# Tuning an antibody Fv against an archaeal Sm domain-containing protein

The target, an archaeal Sm domain-containing protein: MMRTGFTTEVNRLIGKKVTVFTQSGEEFSGILASLDIDTFSVILNDVELKDGKKIPKMILNGSNVKRMELRKAVVDLRRLAERIERVFPKMVQYNDEAGVIIVMNRIRVTENGVIEGSGLAAEKVSEIYNEFIKETLEEA

The starting Fv, numbered sequentially along its heavy (H:) and light (L:) chains: VH: QITLKESGPTLVKPTQTLTLTCTFSGFSLTTSRIQVSWIRQPPGKALEWLASILGDDVKFYNPSLKSRLTVTKDTSKNQVVLTMTNMDPVDTATYYCARRDGIALDYWGQGTLVTVSS VL: DIQMTQSPSSLSTSVGDRVTITCRASQDISNLLAWYQQKPGKAPKLLIYDADNLESGVASRFSGSGSGTDFTFTISSLQPEDVATYFCQQDVIVSYTFGQGTKLEIK

A model of the two together, with the target as the first chain:
């Protein structure tokens, strides 16, 4: 039953970057450290405010929480290109403006993964991408 | 039938800017798989790659010439345009545009000779 | 940058002879090498891609082999129409580089 999964889905957000919107119209982005199911109170780590100030930990009273959104992790394509180049030495080009990595002049990689290319080399690049994304999410 | 044709001036004075147009037919430059590349050949010398533009507007330039080159495309006209600034007599060459289909440079234009002389 | 070195720079031989041209890359380029034919006053024509794959419509007397850094192009039996300059090209990165060419003539 999908309803018994609510607590499970909330728990899957623990450790991920979220934005909390308050009833007063404020927005706070940080790493979800804890959520109290009964009150909907939220603890965020590493909150960054609009003025650039960083708050190590913020507790938001559940009565002030309007909604919470999961944020897509920013993929560091330069680091990914360096990782790929360890397996494909001198065969990798990174175009920063376009946000694309070209491998062996045939395989294209973006923040969404391998978007073009086939064969064993493309499969290996896709494995590297998936490992990279997994590591990036675990670090966050 | 896939064809490419280079057009532009055949004589350019030193310091002037060269603008060449590659007009192609039989394919579209709209996918990331397809590239159009500019390649030149000085008389009696090896081919030298200048720039490439992909169907999703990703661009690459020869690092030794990057400050002098701009490549753009107009997909509605099936055209790619190369601009090369500060021309010098050593830039005298036949200029080609060629298609890469994700595997190789399989179709080439006939080329246009550009002479740089005072 | 990837330097491509061809050998020989010119070759003169007889109709029916076997022709061998070599190309060496300054780094490993896998099998990502193409061979082109260029007749005087004409654009290059693709003959072989990925080191050993014959382009559609190209005569079967042309062939290629190699991987890594050392590549060979062969004409099994030279024909009069094969008089041209032949170039190798690395296709491993978009910054394409070409060999200096081998001018093939008939005695």
């Amino acid at each position: 039953m999908m309803r018994t999964g609510f607590t499970t889905e909330v728990n899957r957000l623990i450790g991920k970057k979220v934005t909390v919107f308050t009833q007063s119209g404020e927005e706070f982005s940080g790493i979800l450290a804890s959520l109290d199911i009964d009150t909907f109170s939220v603890i965020l780590n590493d909150v960054e405010l609009k003025d650039g100030k960083k708050i190590p930990k913020m507790i938001l009273n559940g009565s002030n929480v309007k909604r919470m959104e999961l944020r897509k992790a920013v993929v560091d394509l330069r680091r990914l290109a360096e990782r790929i180049e360890r397996v494909f030495p001198k065969m990798v080009q990174y175009n920063d403006e376009a946000g694309v990595i070209i491998v062996m002049n045939r395989i294209r990689v973006t923040e969404n993964g391998v978007i073009e290319g086939s064969g064993l080399a493309a499969e290996k690049v896709s494995e590297i991408y998936n490992e990279f994304i997994k590591e990036t999410l675990e670090e966050a | 039938q896939i064809t490419l044709k280079e057009s532009g001036p055949t004589l350019v004075k030193p310091t002037q800017t060269l603008t060449l147009t590659c007009t192609f037919s039989g394919f579209s430059l709209t996918t990331s798989r397809i590239q159009v590349s500019w390649i030149r050949q000085p008389p009696g010398k090896a081919l030298e790659w200048l720039a490439s533009i992909l169907g999703d507007d990703v661009k690459f330039y020869n690092p030794s010439l990057k400050s002098r080159l701009t490549v753009t495309k107009d997909t509605s006209k099936n055209q790619v345009v190369l601009t090369m600034t500060n021309m010098d007599p050593v830039d005298t060459a036949t200029y080609y545009c060629a298609r890469r289909d994700g595997i190789a440079l399989d179709y080439w234009g006939q080329g246009t000779l550009v002479t740089v002389s005072s | 940058d990837i330097q491509m070195t061809q050998s020989p720079s010119s070759l003169s031989t007889s109709v029916g002879d076997r022709v061998t041209i070599t190309c060496r890359a300054s780094q490993d380029i896998s099998n990502l090498l193409a061979w082109y034919q260029q007749k005087p006053g004409k654009a290059p024509k693709l003959l072989i891609y990925d080191a050993d794959n014959l382009e559609s419509g190209v005569a079967s007397r042309f062939s290629g082999s190699g991987s890594g850094t050392d590549f060979t192009f062969t004409i099994s039996s030279l024909q009069p129409e094969d008089v041209a300059t032949y170039f190798c090209q690395q296709d491993v990165i978009v910054s394409y580089t070409f060999g200096q060419g081998t001018k093939l003539e008939i005695k």

All structures and binding effects described here are computed predictions, not measurements.

## The heavy-chain loops and CDR-L3

What does H:R100N do in CDR-H3? It is predicted to impair binding. The arginine rests against target N105 and hydrogen-bonds to its backbone, although it also lies near the positive charge of target R106. The shorter asparagine only grazes N105. Losing the bond probably costs more than removing the repulsion saves.

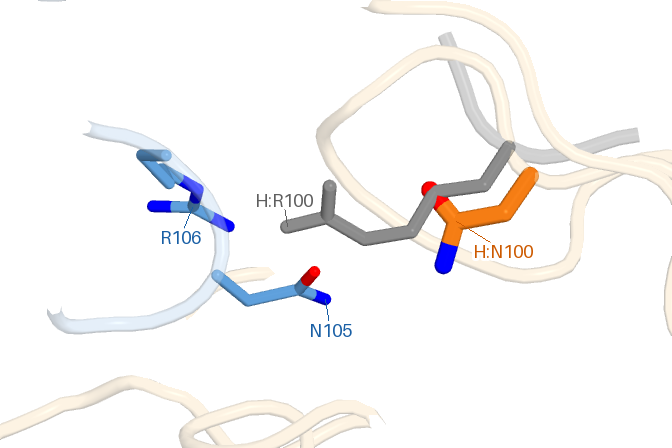
H:R100N beside target N105 and R106, with the old side chain gray, the new one orange and target residues blue. These views use one predicted model apiece and draw its polar contacts as dashes; the description keeps to bonds found in a majority of the models.

How does an acid fare in CDR-H2, as H:V58D? This variant is far inferior by the score. Valine makes a nonpolar contact with target V100, whereas aspartate yields no reliable bound arrangement. A likely reason is the cost of pulling a charge out of water to face a hydrophobic partner.

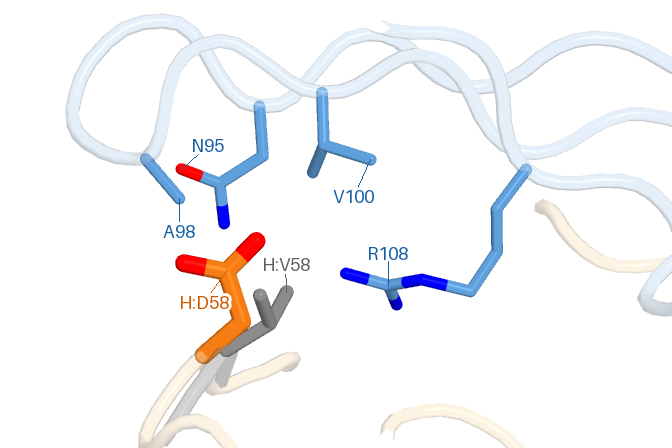
H:V58D overlaid on the earlier pose, with target N95, A98, V100 and R108.

What follows from L:V92W in CDR-L3? It is predicted to destabilize the complex severely. Valine sits against target M91 while its backbone hydrogen-bonds to the backbone of target N105. With tryptophan the Fv cannot be placed with confidence, perhaps because the large ring holds those backbones apart.

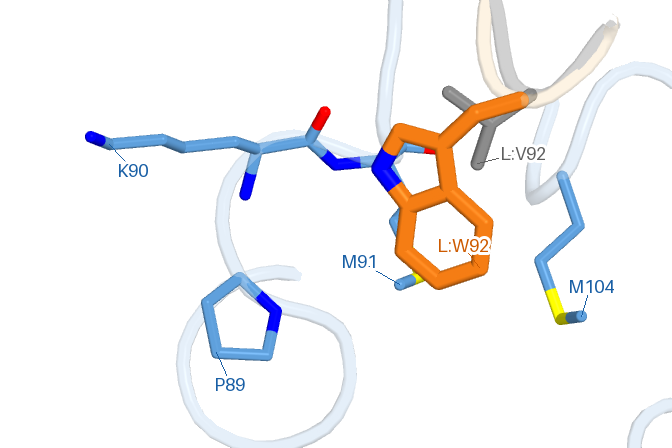
L:V92W overlaid on the earlier pose, with target P89, K90, M91 and M104.

## Around target N105 and E116

What about H:Q35L+L:S30T, in CDR-H1 and CDR-L1? The pair is predicted to impair binding greatly. Glutamine hydrogen-bonds to target N105, and serine skims target M91 and M104. The variant has no dependable pose. Leucine's side chain cannot form hydrogen bonds, which makes it a suspect, but the two effects cannot be separated.

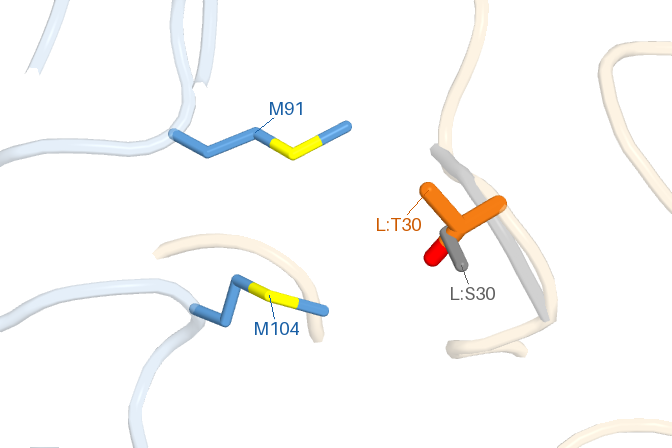
L:S30T overlaid on the earlier pose, with target M91 and M104.

How do H:G102Q+L:V94L, in CDR-H3 and CDR-L3, compare with the starting design? They are about level by the score. Like glycine, glutamine only brushes the target near R106. Leucine keeps the backbone hydrogen bond to target Q93 but shifts its packing from Q93 to N105. Extra packing appears elsewhere without a clear benefit, so neither change is kept.

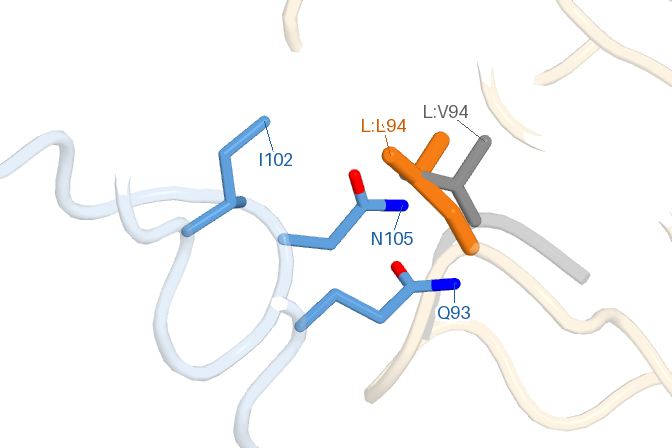
L:V94L with target Q93, I102 and N105.

What is the effect of H:R33H in CDR-H1? Predicted binding hardly moves. Arginine has a backbone hydrogen bond with target E116, while histidine makes only glancing contact, suggesting that this bond contributes little. The starting design remains the current lead.

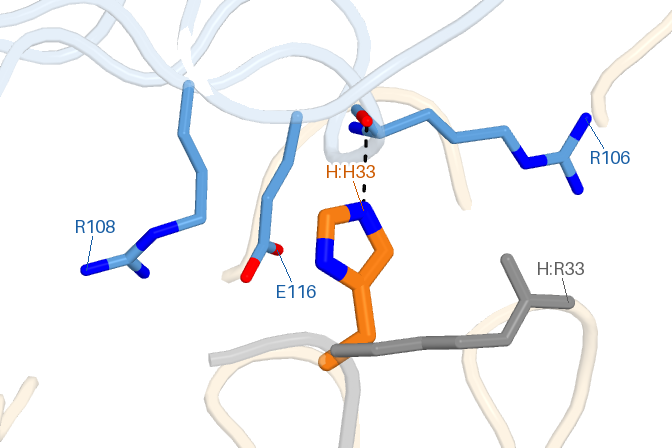
H:R33H with target R106, R108 and E116.

## Facing target V100, M91 and R106

What does a positive charge do in CDR-H2, as H:V58K? It is predicted to destabilize the complex greatly. Valine's fit against target V100 gives way to an uncertain pose. Since both charges fare badly, this site probably prefers a compact nonpolar side chain.

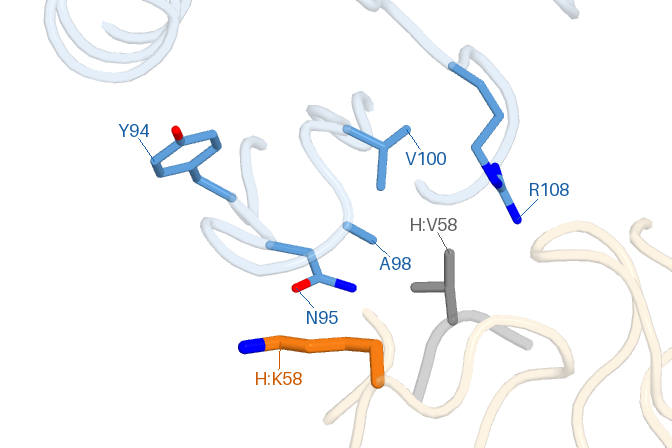
H:V58K with target Y94, N95, A98, V100 and R108.

How does the long, flexible side chain of L:V92R fare? By the score, it is far inferior. No credible pose replaces valine's contacts with target M91 and N105. Arginine and tryptophan differ chemically, but both are much larger than valine, which suggests limited room.

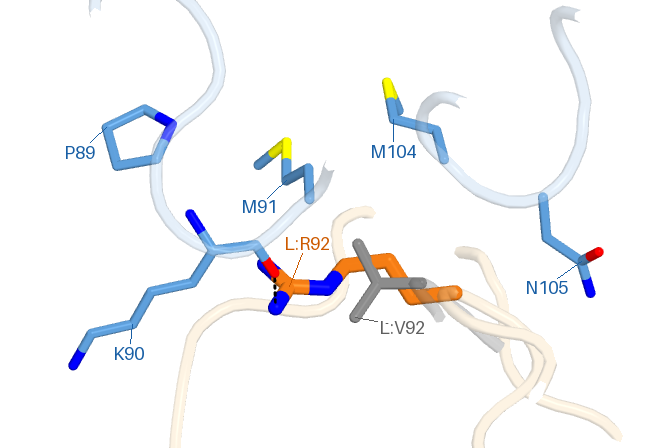
L:V92R with target P89, K90, M91, M104 and N105.

What if H:R100D reverses the charge in CDR-H3? That is predicted to impair binding severely. An acid might seem a natural partner for target R106, yet no trustworthy complex emerges. Aspartate lacks both the reach and the hydrogen-bond donors that arginine offers target N105, which may be part of the explanation.

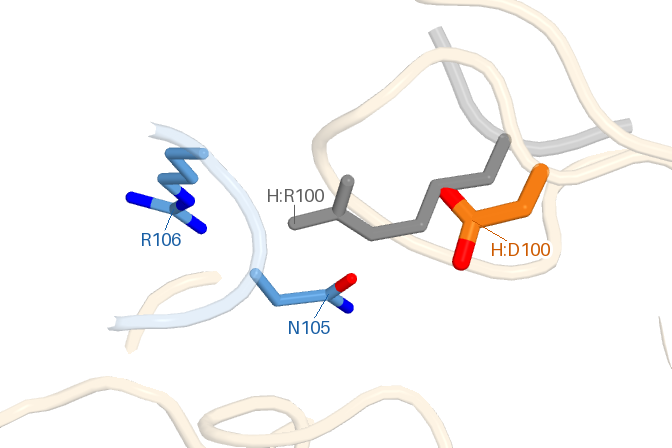
H:R100D with target N105 and R106.

What comes of two nonpolar changes, H:G102I+L:V92L? Together they are predicted to destabilize the complex sharply. Glycine lies lightly by target N105 and R106, and valine meets target M91, but the variant's placement is unresolved. Crowding at L:92 would fit the earlier variants, although the isoleucine could also be responsible.

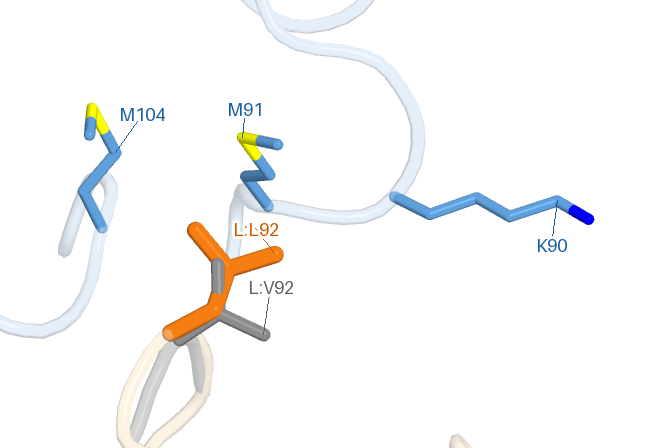
L:V92L overlaid on the earlier pose, with target K90, M91 and M104.

What about H:G102D+L:S30V? This pair is predicted to improve binding and becomes the current lead. Valine settles against target M91, which serine only skimmed. Aspartate, like glycine, makes little direct contact, but it places a negative charge near target R106. Hydrophobic packing, electrostatic attraction or both could account for the gain.

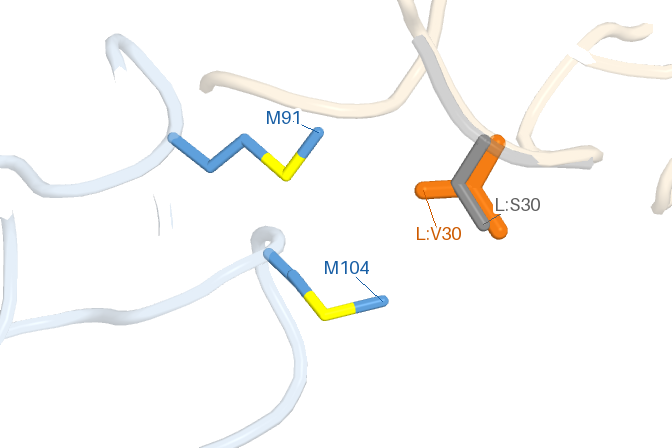
L:S30V with target M91 and M104.

## The heavy chain at target N105

How does the hydrophobic change H:R100I compare with the current lead? It is inferior by the score. Isoleucine has no persistent target contact, so the packing and hydrogen bond to target N105 disappear. So does the backbone bond between H:I103 and target R106. All three replacements are shorter than arginine, suggesting that reach matters.

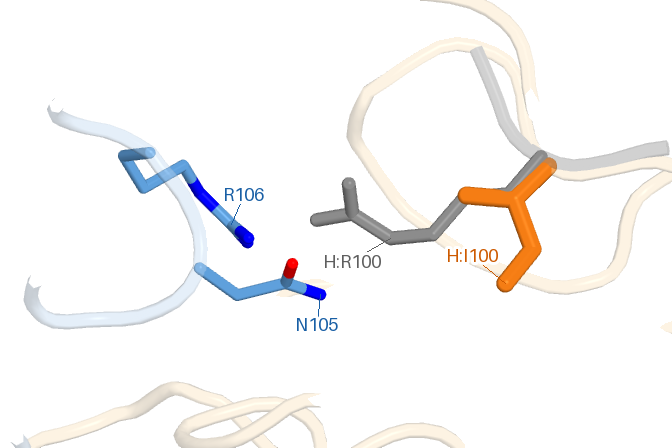
H:R100I with target N105 and R106.

What does H:Q35R do in CDR-H1? It is predicted to stabilize the complex and joins the current lead. Glutamine by now only grazes target N105, and the longer arginine restores a hydrogen bond, plausibly because it reaches further.

Other contacts shift too. Backbone bonds form between H:D102 and target R106 and between L:I93 and target N105, while L:Y96 loses its bond to N105. H:F60 moves its packing from target Q93 to N95, which H:V58 leaves.

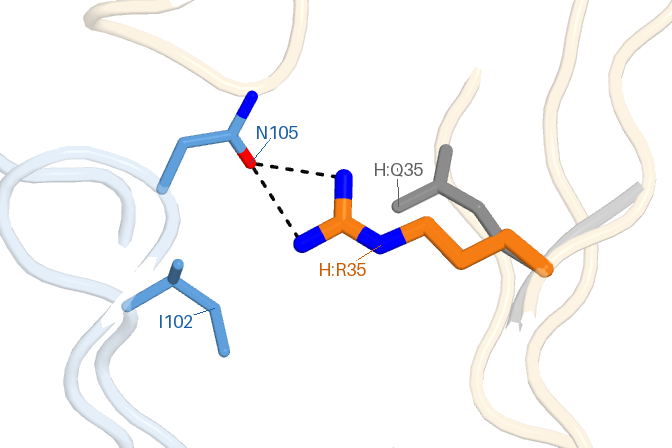
H:Q35R with target I102 and N105.

## CDR-H2 and CDR-L3 along the target's strands

What happens with H:F60T+L:V92W? The variant is far inferior by the score. Phenylalanine covers target N95 and I102, and valine engages target M91 and N105. With both replaced, no convincing pose remains. L:V92W was already damaging alone, so this says little about threonine.

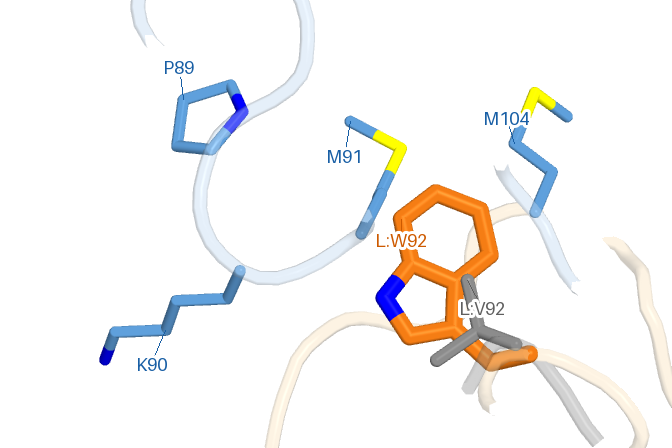
L:V92W with target P89, K90, M91 and M104.

What does moving a side-chain branch do, as in L:I93L? Predicted binding is essentially unchanged, and isoleucine stays. Leucine retains the backbone hydrogen bond to target N105 and adds packing against target M91 and Q93. More contacts do not necessarily make a better design.

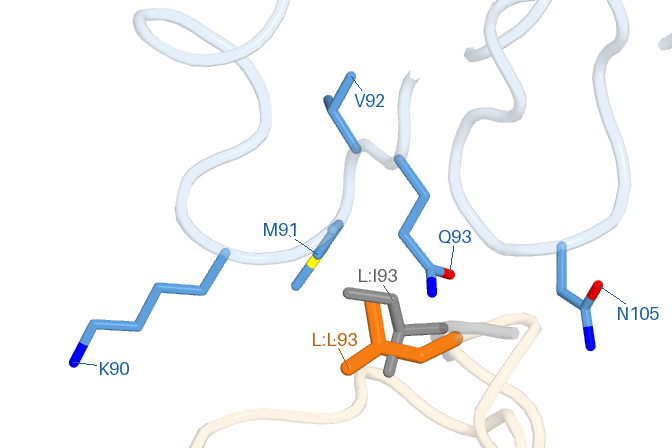
L:I93L with target K90, M91, V92, Q93 and N105.

How does the larger ring of H:F60W fare? It is superior by the score and is carried into the current lead. Tryptophan keeps phenylalanine's contacts with target N95 and I102 and extends over Q93 and Y94. Its broad, flat face probably suits this strand surface by covering more of it.

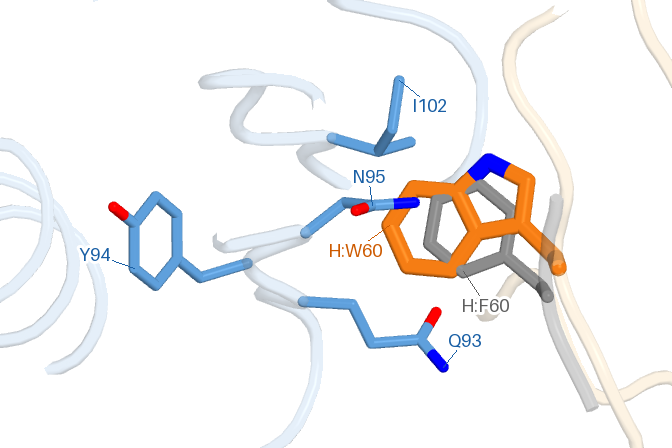
H:F60W with target Q93, Y94, N95 and I102.

What about another ring in CDR-H2, from H:L54Y? The predicted stability of the complex stays about the same, so leucine is retained. Leucine scarcely meets target R108, and tyrosine merely skirts target I102, N105 and R108. Neither appears to pack closely enough to matter.

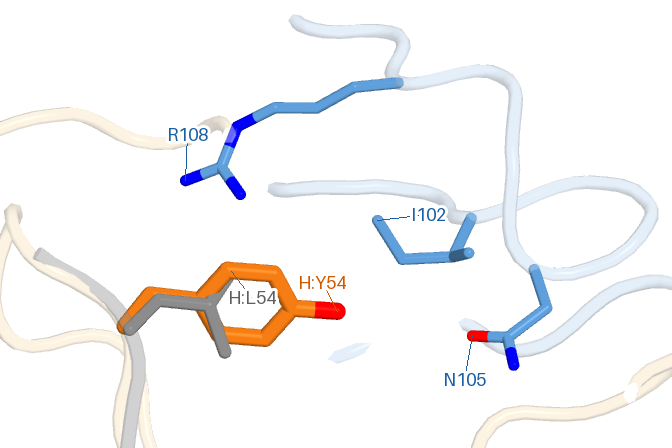
H:L54Y with target I102, N105 and R108.

## The whole interface

The best design carries H:Q35R+H:F60W+H:G102D+L:S30V. It is far superior to the start by the score, and its interface is predicted with confidence.

Its sequence: VH: QITLKESGPTLVKPTQTLTLTCTFSGFSLTTSRIRVSWIRQPPGKALEWLASILGDDVKWYNPSLKSRLTVTKDTSKNQVVLTMTNMDPVDTATYYCARRDDIALDYWGQGTLVTVSS VL: DIQMTQSPSSLSTSVGDRVTITCRASQDIVNLLAWYQQKPGKAPKLLIYDADNLESGVASRFSGSGSGTDFTFTISSLQPEDVATYFCQQDVIVSYTFGQGTKLEIK

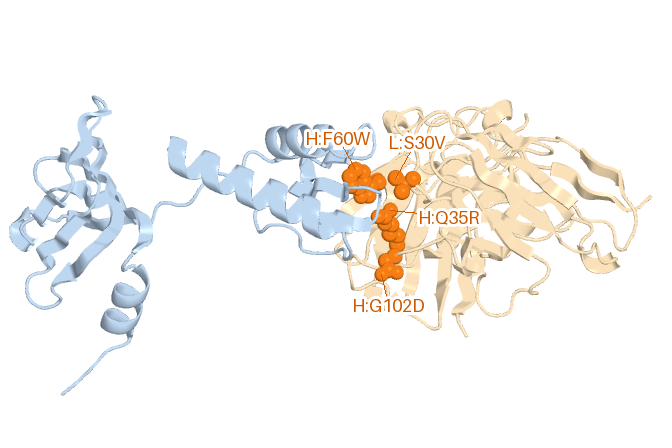
The final complex, with the target pale blue, the binder pale orange and the side chains that differ from the start as orange spheres.

The predictions favor a binder that surrounds target N105 with hydrogen bonds. Long donor side chains suit H:35 and H:100, supported by L:D91 and the backbone at L:92 and L:93. They also favor acids near the target's arginines: L:D50 and L:D91 form salt bridges with R106, and H:D56 forms one with R108. H:D102 has a backbone bond to R106, though its benefit is seen only together with L:V30.

Nonpolar side chains are favored when their size matches the site. A broad aromatic at H:60 covers target Q93 to N95 and I102, while compact valines suit H:58, near target A98 and V100, and L:92, against target M91. L:V30 and L:L32 complete the packing around target M91 and M104.

The predictions argue against a charge at H:58, a bulky residue at L:92, or shortening H:R100, even though it lies beside a like charge.